# Reading a nanobody interface, round by round

A leucine on one helix of the target sits where the starting nanobody's CDR2 and CDR3 meet, with side chains from both gathered around it. The target is a signal-transduction protein from Caldiarchaeum subterraneum, and the binder is a 118-residue VHH.

Target sequence: MYYVGLLGVKVSEIMSRRVVTAKGDEKLSDIAEKMIQSKVSSVVVVSDGKVAGIVTEKDFVKFFALRVDYDSKISDYMTREVIVVREDASLNEAKNIMVSNNIRHLPVVDRNNNLVGMITVRDIVESVETLV

Starting binder sequence: EVQLQESGGGLVQAGGSLRLSCAASGSTFSTKAMGWYRQAPGKQREVVAVIIASGKAHYVDSVKGRFTISRDNAKNTVYLQMNSLKPEDTAVYYCNVFKFYGEGPQEWGKGTLVTVSS

Every structure and every shift in binding here comes from computation, not measurement. Residues are numbered sequentially along each chain, without an antibody numbering scheme. Each round alters the running best, initially the starting design, and its substitutions are carried forward only if predicted binding improves.

## Round 1: position 103

The substitution is E to S at position 103, in CDR3, where the glutamate rests against target N102. In simulations of the complex, the variant is predicted to bind about as favorably as the running best.

The serine hydrogen-bonds to the same asparagine, so one modest contact seems to replace another. The glutamate stays.

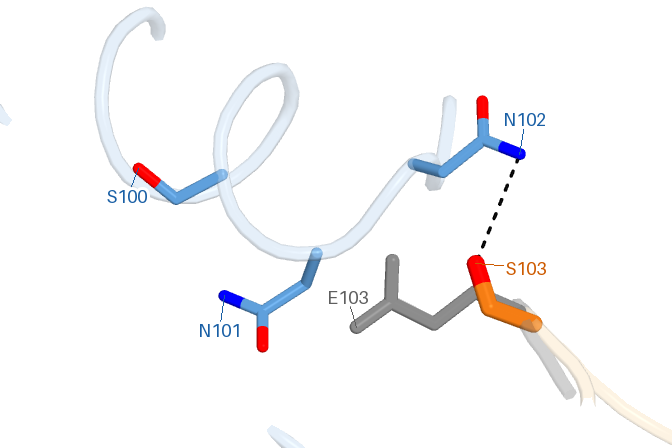
E to S at position 103, with the old side chain gray, the new one orange, and target S100, N101 and N102 blue. Only one of the repeated predictions is pictured each time, with dashes for its possible hydrogen bonds; the text goes by what most predictions agree on, which may be fewer bonds.

## Round 2: positions 50 and 100

V to A at position 50, in CDR2, comes with F to Q at position 100, in CDR3. Both old side chains touch target L66. The phenylalanine also meets target F63 and Y77, and its backbone hydrogen-bonds to target K62. For this binder, the pair is predicted to hinder binding.

The variant cannot be placed reliably on the target. Both substitutions take hydrophobic surface away from a nonpolar patch, and either could be responsible.

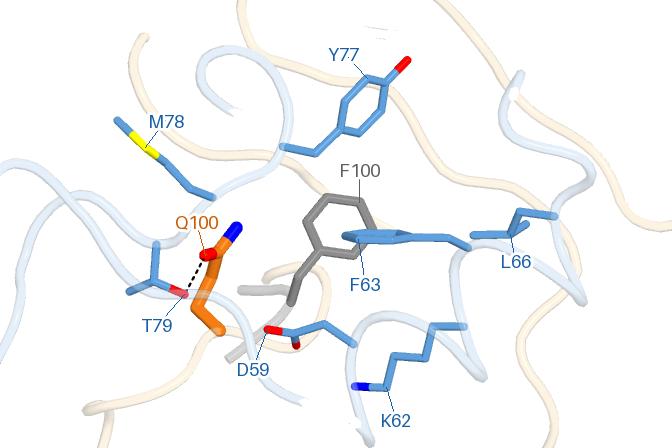
F to Q at position 100, among target residues including K62, F63, L66 and Y77.

## Round 3: positions 100 and 102

This round combines F to N at position 100 with G to M at position 102, both in CDR3. The phenylalanine lies on target F63, L66 and Y77, while the glycine only grazes target K62 and I103. Given these substitutions, the variant is expected to fall far short of the running best in binding.

No dependable structure emerges. Asparagine may be too polar for the patch, or methionine may crowd the loop.

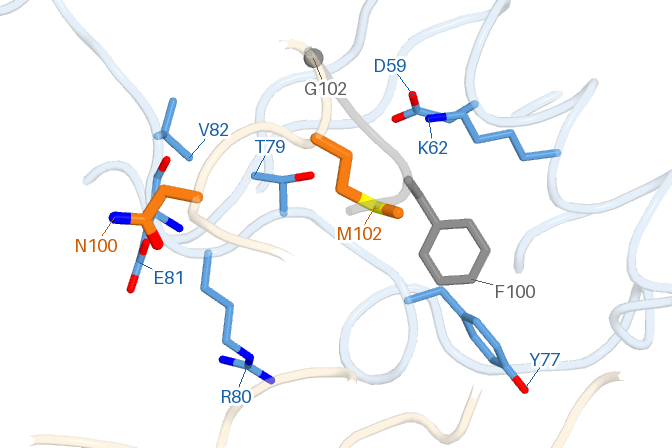
F to N at position 100 and G to M at position 102, laid onto the earlier pose near target D59, K62, Y77 and E81.

## Round 4: positions 52 and 98

I to R at position 52, in CDR2, accompanies F to I at position 98, in CDR3. Binder I52 leans on target D76 and Y77, and binder F98 on target L66. In simulations, the variant is predicted to bind far less favorably than the running best.

Arginine might seem a natural partner for the aspartate, but the placement is too uncertain to show any pairing. Its bulk or the lost aromatic ring could account for the result.

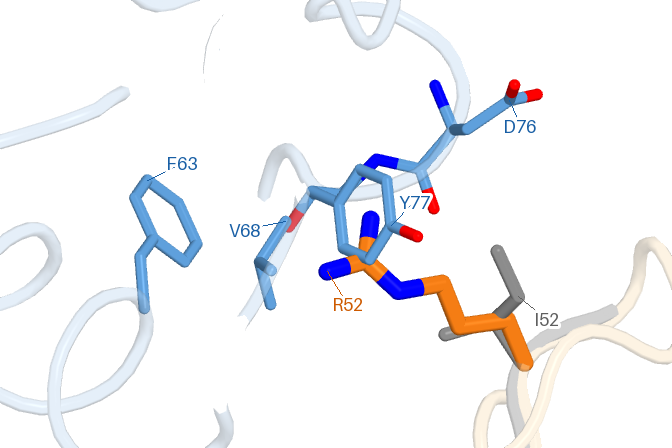
I to R at position 52, superimposed on the earlier pose beside target F63, V68, D76 and Y77.

## Round 5: positions 58 and 100

The substitutions are H to F at position 58, in CDR2, and F to Y at position 100. Both old rings touch target L66 and Y77, and the histidine hydrogen-bonds to that tyrosine and to the leucine's backbone. Together the substitutions are predicted to hinder binding severely.

With no trustworthy pose, the cause is open. Phenylalanine cannot make histidine's hydrogen bonds, and tyrosine brings a hydroxyl into largely nonpolar surroundings.

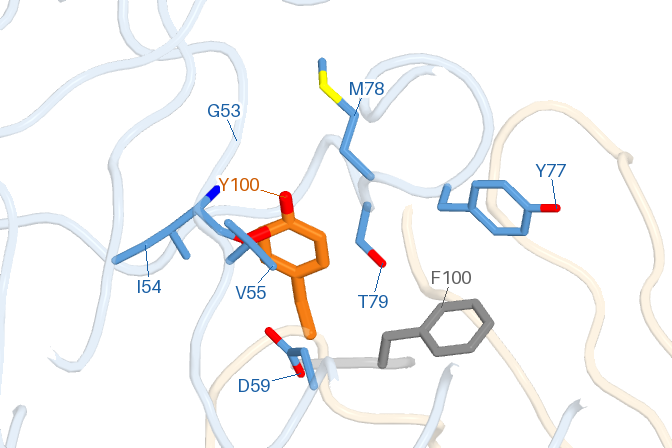
F to Y at position 100, with target V55, D59, Y77 and M78.

## Round 6: positions 98 and 101

F to I at position 98 joins Y to L at position 101, in CDR3. Binder F98 touches target L66. The tyrosine lies across target I54, T56, D59 and T79 and hydrogen-bonds to the backbone of target H105. Given both substitutions, binding is expected to fall well below that of the running best.

The complex is again poorly defined. Two aromatic rings disappear at once, so their contributions cannot be separated.

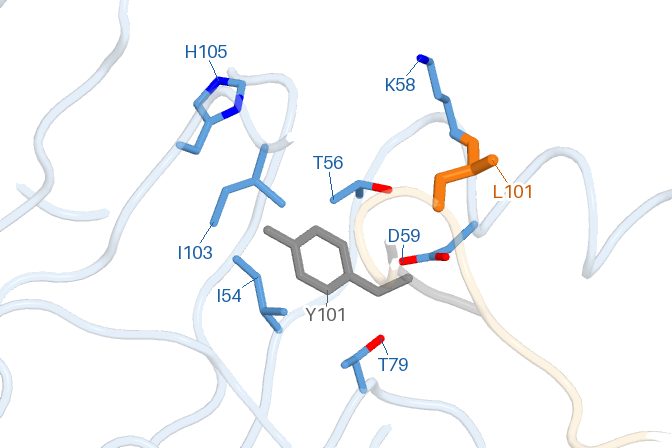
Y to L at position 101, near target I54, T56, D59 and H105.

## Round 7: positions 58 and 100

H to N at position 58 is paired with F to I at position 100. The histidine contacts target L66, V68 and Y77, and the phenylalanine sits on target F63, L66 and Y77. In simulations, the variant is predicted to bind far more favorably, and it becomes the running best.

Binder N58 keeps the histidine's hydrogen bonds and adds one to the backbone of target R67. Binder I100 settles against target V55, D59, F63 and M78, with its backbone bonded to target T79. Binder V47, Y59 and V60 also close in on target L66.

A compact polar residue at 58 and a branched hydrophobic one at 100 plausibly allow a closer fit. That agrees with the earlier variants, which put a nonpolar ring at 58 or polar groups at 100, but neither substitution is tested alone.

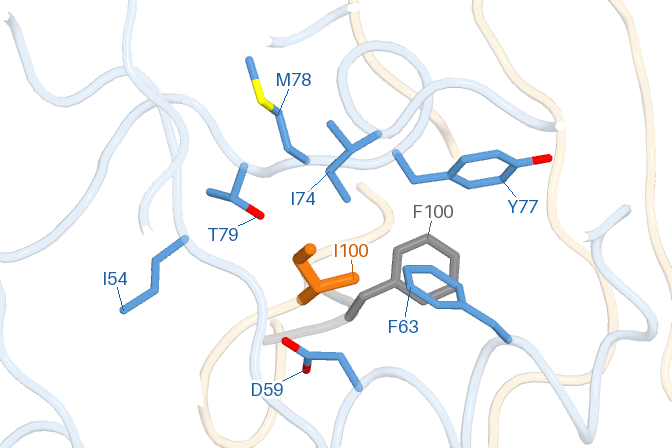
F to I at position 100, with target D59, F63, Y77, M78 and T79.

## Round 8: positions 33 and 52

A to Y at position 33, in CDR1, comes with I to Q at position 52. The alanine just brushes target D76, while the isoleucine rests on target D76 and Y77. For this binder, the pair is predicted to hinder binding greatly.

No clear binding arrangement results. Tyrosine may be too large for the space, or glutamine may cover the target's ring less well than isoleucine.

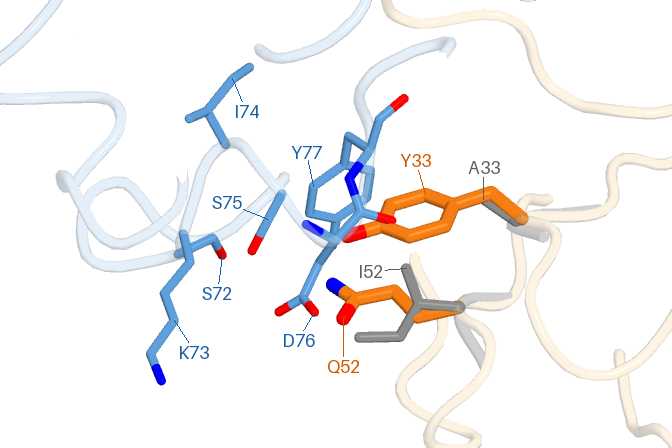
A to Y at position 33 and I to Q at position 52, laid onto the earlier pose by target I74, D76 and Y77.

## Round 9: position 98

F to S at position 98 replaces a ring that now touches target L66 and Y77. Given this substitution, the variant is expected to fall far short of the running best in binding.

Serine makes no lasting contact with the target, and neighboring binder K99 and I100 lose some packing. A new salt bridge from binder E103 to target K58 does not compensate. This lone substitution suggests that covering the hydrophobic patch matters and also supports the loop.

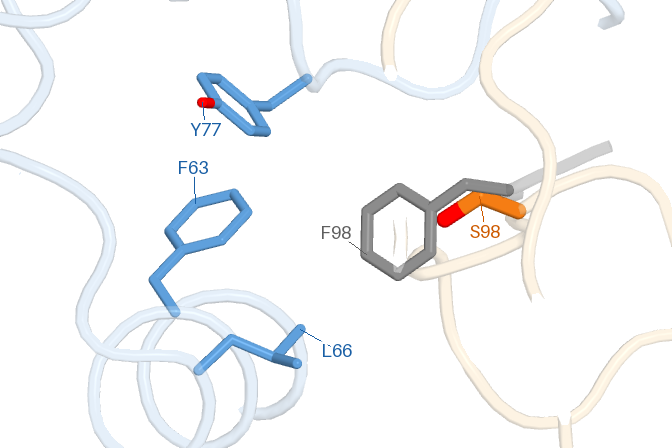
F to S at position 98, facing target F63, L66 and Y77.

## Round 10: positions 52 and 99

I to L at position 52 accompanies K to N at position 99, in CDR3. The isoleucine contacts target D76 and Y77. The lysine lies against target T79 and bonds through its backbone to target K62. The variant's computed binding is much less favorable than that of the running best.

Leucine keeps the isoleucine's partners, whereas asparagine hardly reaches target T79, and binder Y101 loses a backbone hydrogen bond to target D59. This points toward position 99, without clearing the leucine.

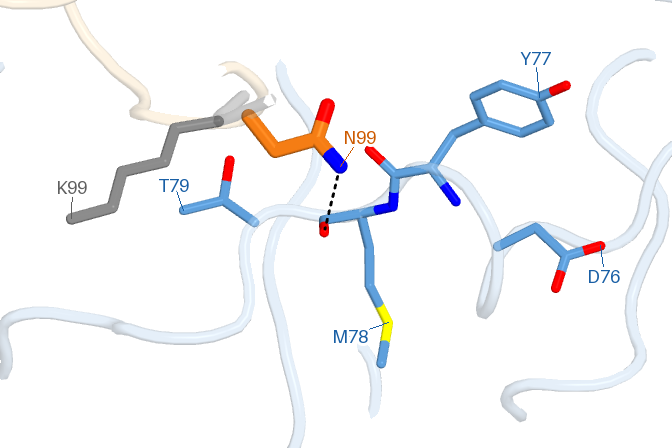
K to N at position 99, beside target D76, Y77, M78 and T79.

## Round 11: position 98

F to V at position 98 exchanges the ring on target L66 and Y77 for a branched hydrophobic side chain. For this binder, it is predicted to hinder binding sharply.

The pose shifts. Valine offers only a backbone hydrogen bond to target T79, and the salt bridge between binder K32 and target E81 breaks. Hydrophobicity alone seems insufficient here, and the ring's reach and flat face probably matter.

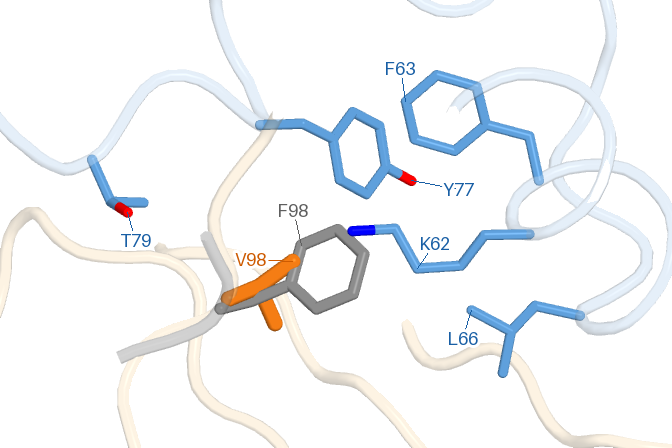
F to V at position 98, with target F63, L66, Y77 and T79.

## Round 12: position 104

G to R at position 104 changes a CDR3 residue that scarcely meets target K62. Given this substitution, the variant is expected to surpass the running best in binding, and it takes its place.

Binder R104 and G102 form backbone-to-backbone hydrogen bonds with target E81 and I83, respectively. Binder E103 gains contact with target M78, while binder I100 trades target V55 and F63 for Y77. The arginine shows no salt bridge, so the benefit may come from replacing a flexible glycine and settling the loop along the target's backbone.

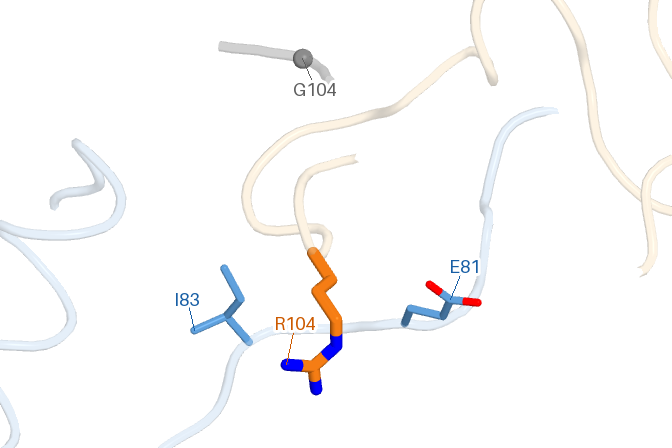
G to R at position 104, with the old binder laid onto the new pose near target E81 and I83.

## Round 13: position 102

G to R at position 102 replaces the glycine whose backbone pairs with target I83. In simulations, the variant is predicted to bind less favorably than the running best.

The arginine forms a salt bridge with target E81, touches target I83 and I103, and hydrogen-bonds to target N101. However, the backbone pairing goes, binder K32 loses its own bridge to target E81, and binder E103 loses contacts. The new interactions seem to displace more useful ones.

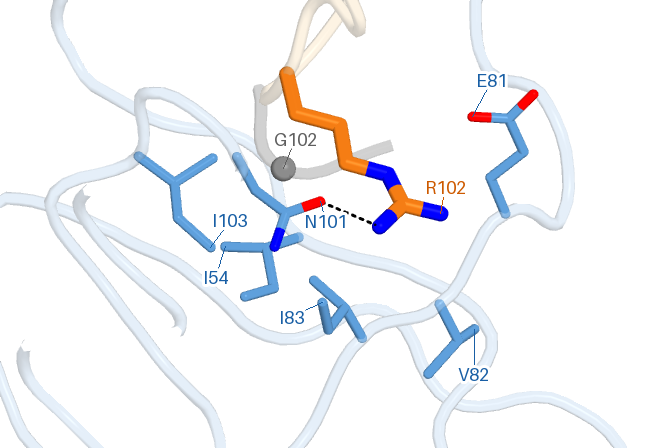
G to R at position 102, among target E81, I83, N101 and I103.

## Round 14: positions 103 and 104

E to N at position 103 comes with R to Y at position 104. The glutamate lies on target M78 and T79 and hydrogen-bonds to target T79 and R80, while the arginine's backbone pairs with target E81. For this binder, the combination is predicted to hinder binding.

Tyrosine preserves that pairing and adds contact with target E81, V82 and I83. Asparagine bonds to target T79 and E81 but loses target M78 and R80. The shorter side chain at 103 may be the cost, though neither substitution is isolated.

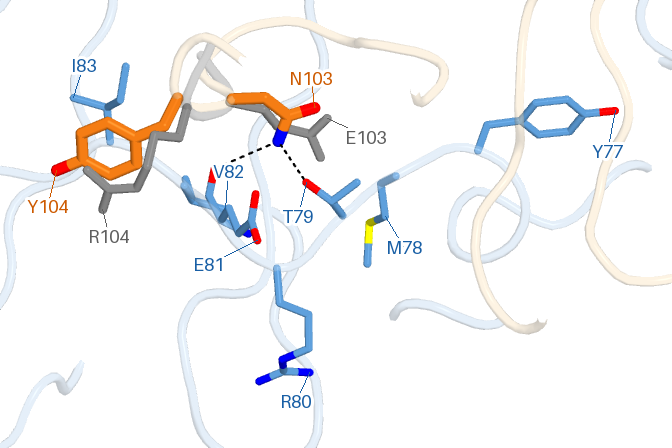
E to N at position 103 and R to Y at position 104, along target Y77 through I83.

## Round 15: position 52

I to G at position 52 alters the residue resting on target D76 and Y77. Given this substitution, the variant is expected to fall short of the running best in binding.

Glycine only skims those residues, although binder A53 and S54 gain hydrogen bonds to target D76. Binder I100 also loses touch with target Y77. The polar contacts apparently do not repay the lost nonpolar cover over that ring.

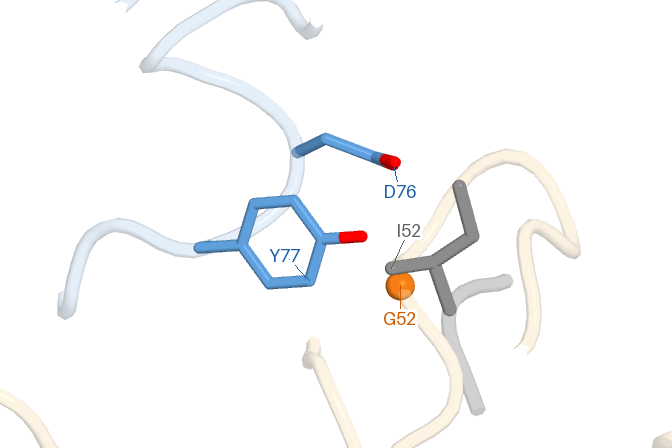
I to G at position 52, next to target D76 and Y77.

## Round 16: position 101

Y to A at position 101 replaces a tyrosine that contacts target I54, T56 and I103 and hydrogen-bonds to the backbones of target R104 and H105. The variant's modelled binding is about as favorable as that of the running best, which is retained.

Alanine keeps only the contact with target T56 and the hydrogen bond from its own backbone to target D59. Well connected as it looks, the ring seems to add little net benefit in this design.

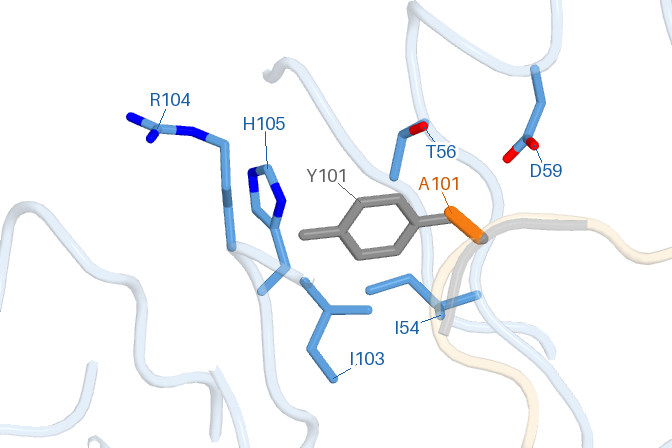
Y to A at position 101, with target I54, T56, D59 and H105.

## Round 17: position 101

Y to M at position 101 puts a flexible chain in place of the ring on target I54, T56 and I103. For this binder, the substitution is predicted to be roughly binding-neutral, and the tyrosine stays.

Methionine lies against target K58 and D59 instead. Tyrosine, alanine and methionine all keep the backbone hydrogen bond to target D59, which may be what this position mainly contributes.

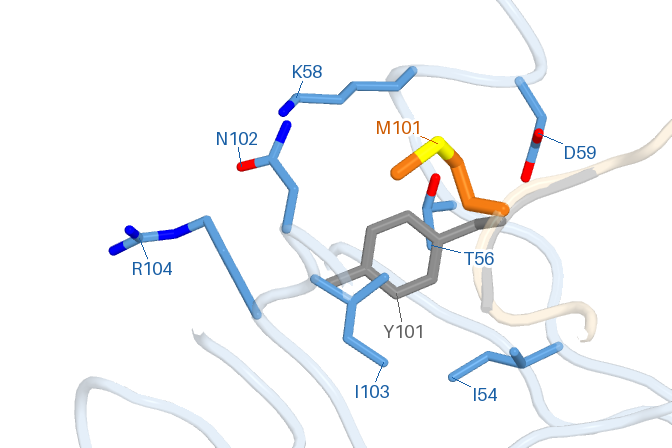
Y to M at position 101, near target I54, T56, K58 and D59.

## Round 18: positions 98 and 102

F to H at position 98 joins G to K at position 102. The phenylalanine now nestles among target K62, F63, L66 and Y77, and the glycine pairs with the backbone of target I83. Given both substitutions, binding is expected to fall far below that of the running best.

The variant's position on the target is uncertain. A more polar ring may suit the patch poorly, and lysine may disturb the loop, but their shares are unknown.

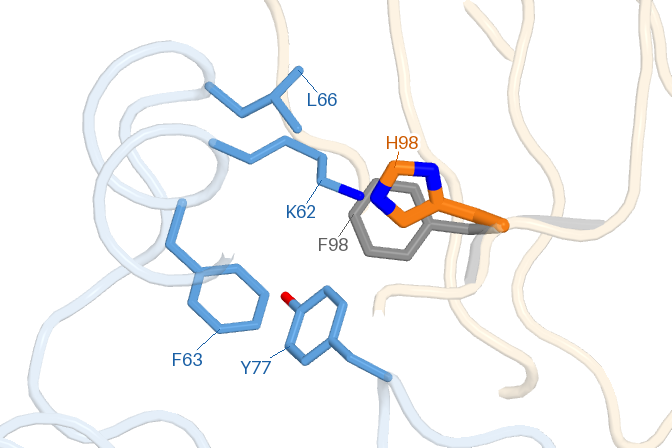
F to H at position 98, overlaid on the earlier pose with target K62, F63, L66 and Y77.

## The final design

The overall best is the round 12 design, carrying H to N at position 58, F to I at position 100 and G to R at position 104. It is predicted to bind far better than the start, and its interface is modelled with confidence.

Final binder sequence: EVQLQESGGGLVQAGGSLRLSCAASGSTFSTKAMGWYRQAPGKQREVVAVIIASGKANYVDSVKGRFTISRDNAKNTVYLQMNSLKPEDTAVYYCNVFKIYGERPQEWGKGTLVTVSS

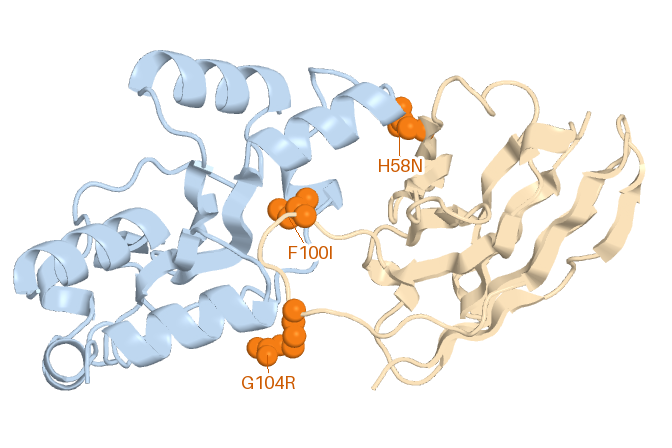
The whole final complex, with the target pale blue, the binder pale orange, and side chains that differ from the start as orange spheres.

## What this target wants from a binder

The predictions favor hydrophobic cover over target L66 and Y77. Phenylalanine at binder position 98 has the clearest support, since serine or valine alone causes a large predicted loss. Isoleucine at 52 is preferred to glycine, and binder V47, V50 and V60 complete the nonpolar surface. Alongside these, the predictions favor a small hydrogen-bonding asparagine at 58 together with a branched, nonpolar isoleucine at 100.

Along target M78 through I83, they favor a CDR3 that makes backbone hydrogen bonds, with glycine at 102, glutamate at 103 and arginine in place of glycine at 104. Binder K32 adds a salt bridge to target E81. Binder position 101 is tolerant, accepting tyrosine, alanine or methionine.

The predictions argue against shrinking binder position 98, removing the side chain at 52, or placing a long one at 102. Polar groups at 100, a nonpolar ring at 58, bulk at 33 and loss of the lysine at 99 also look unfavorable, though each appears only with another substitution. Throughout, preserving the hydrophobic fit and the backbone pairing appears to matter more for predicted binding than adding side-chain contacts.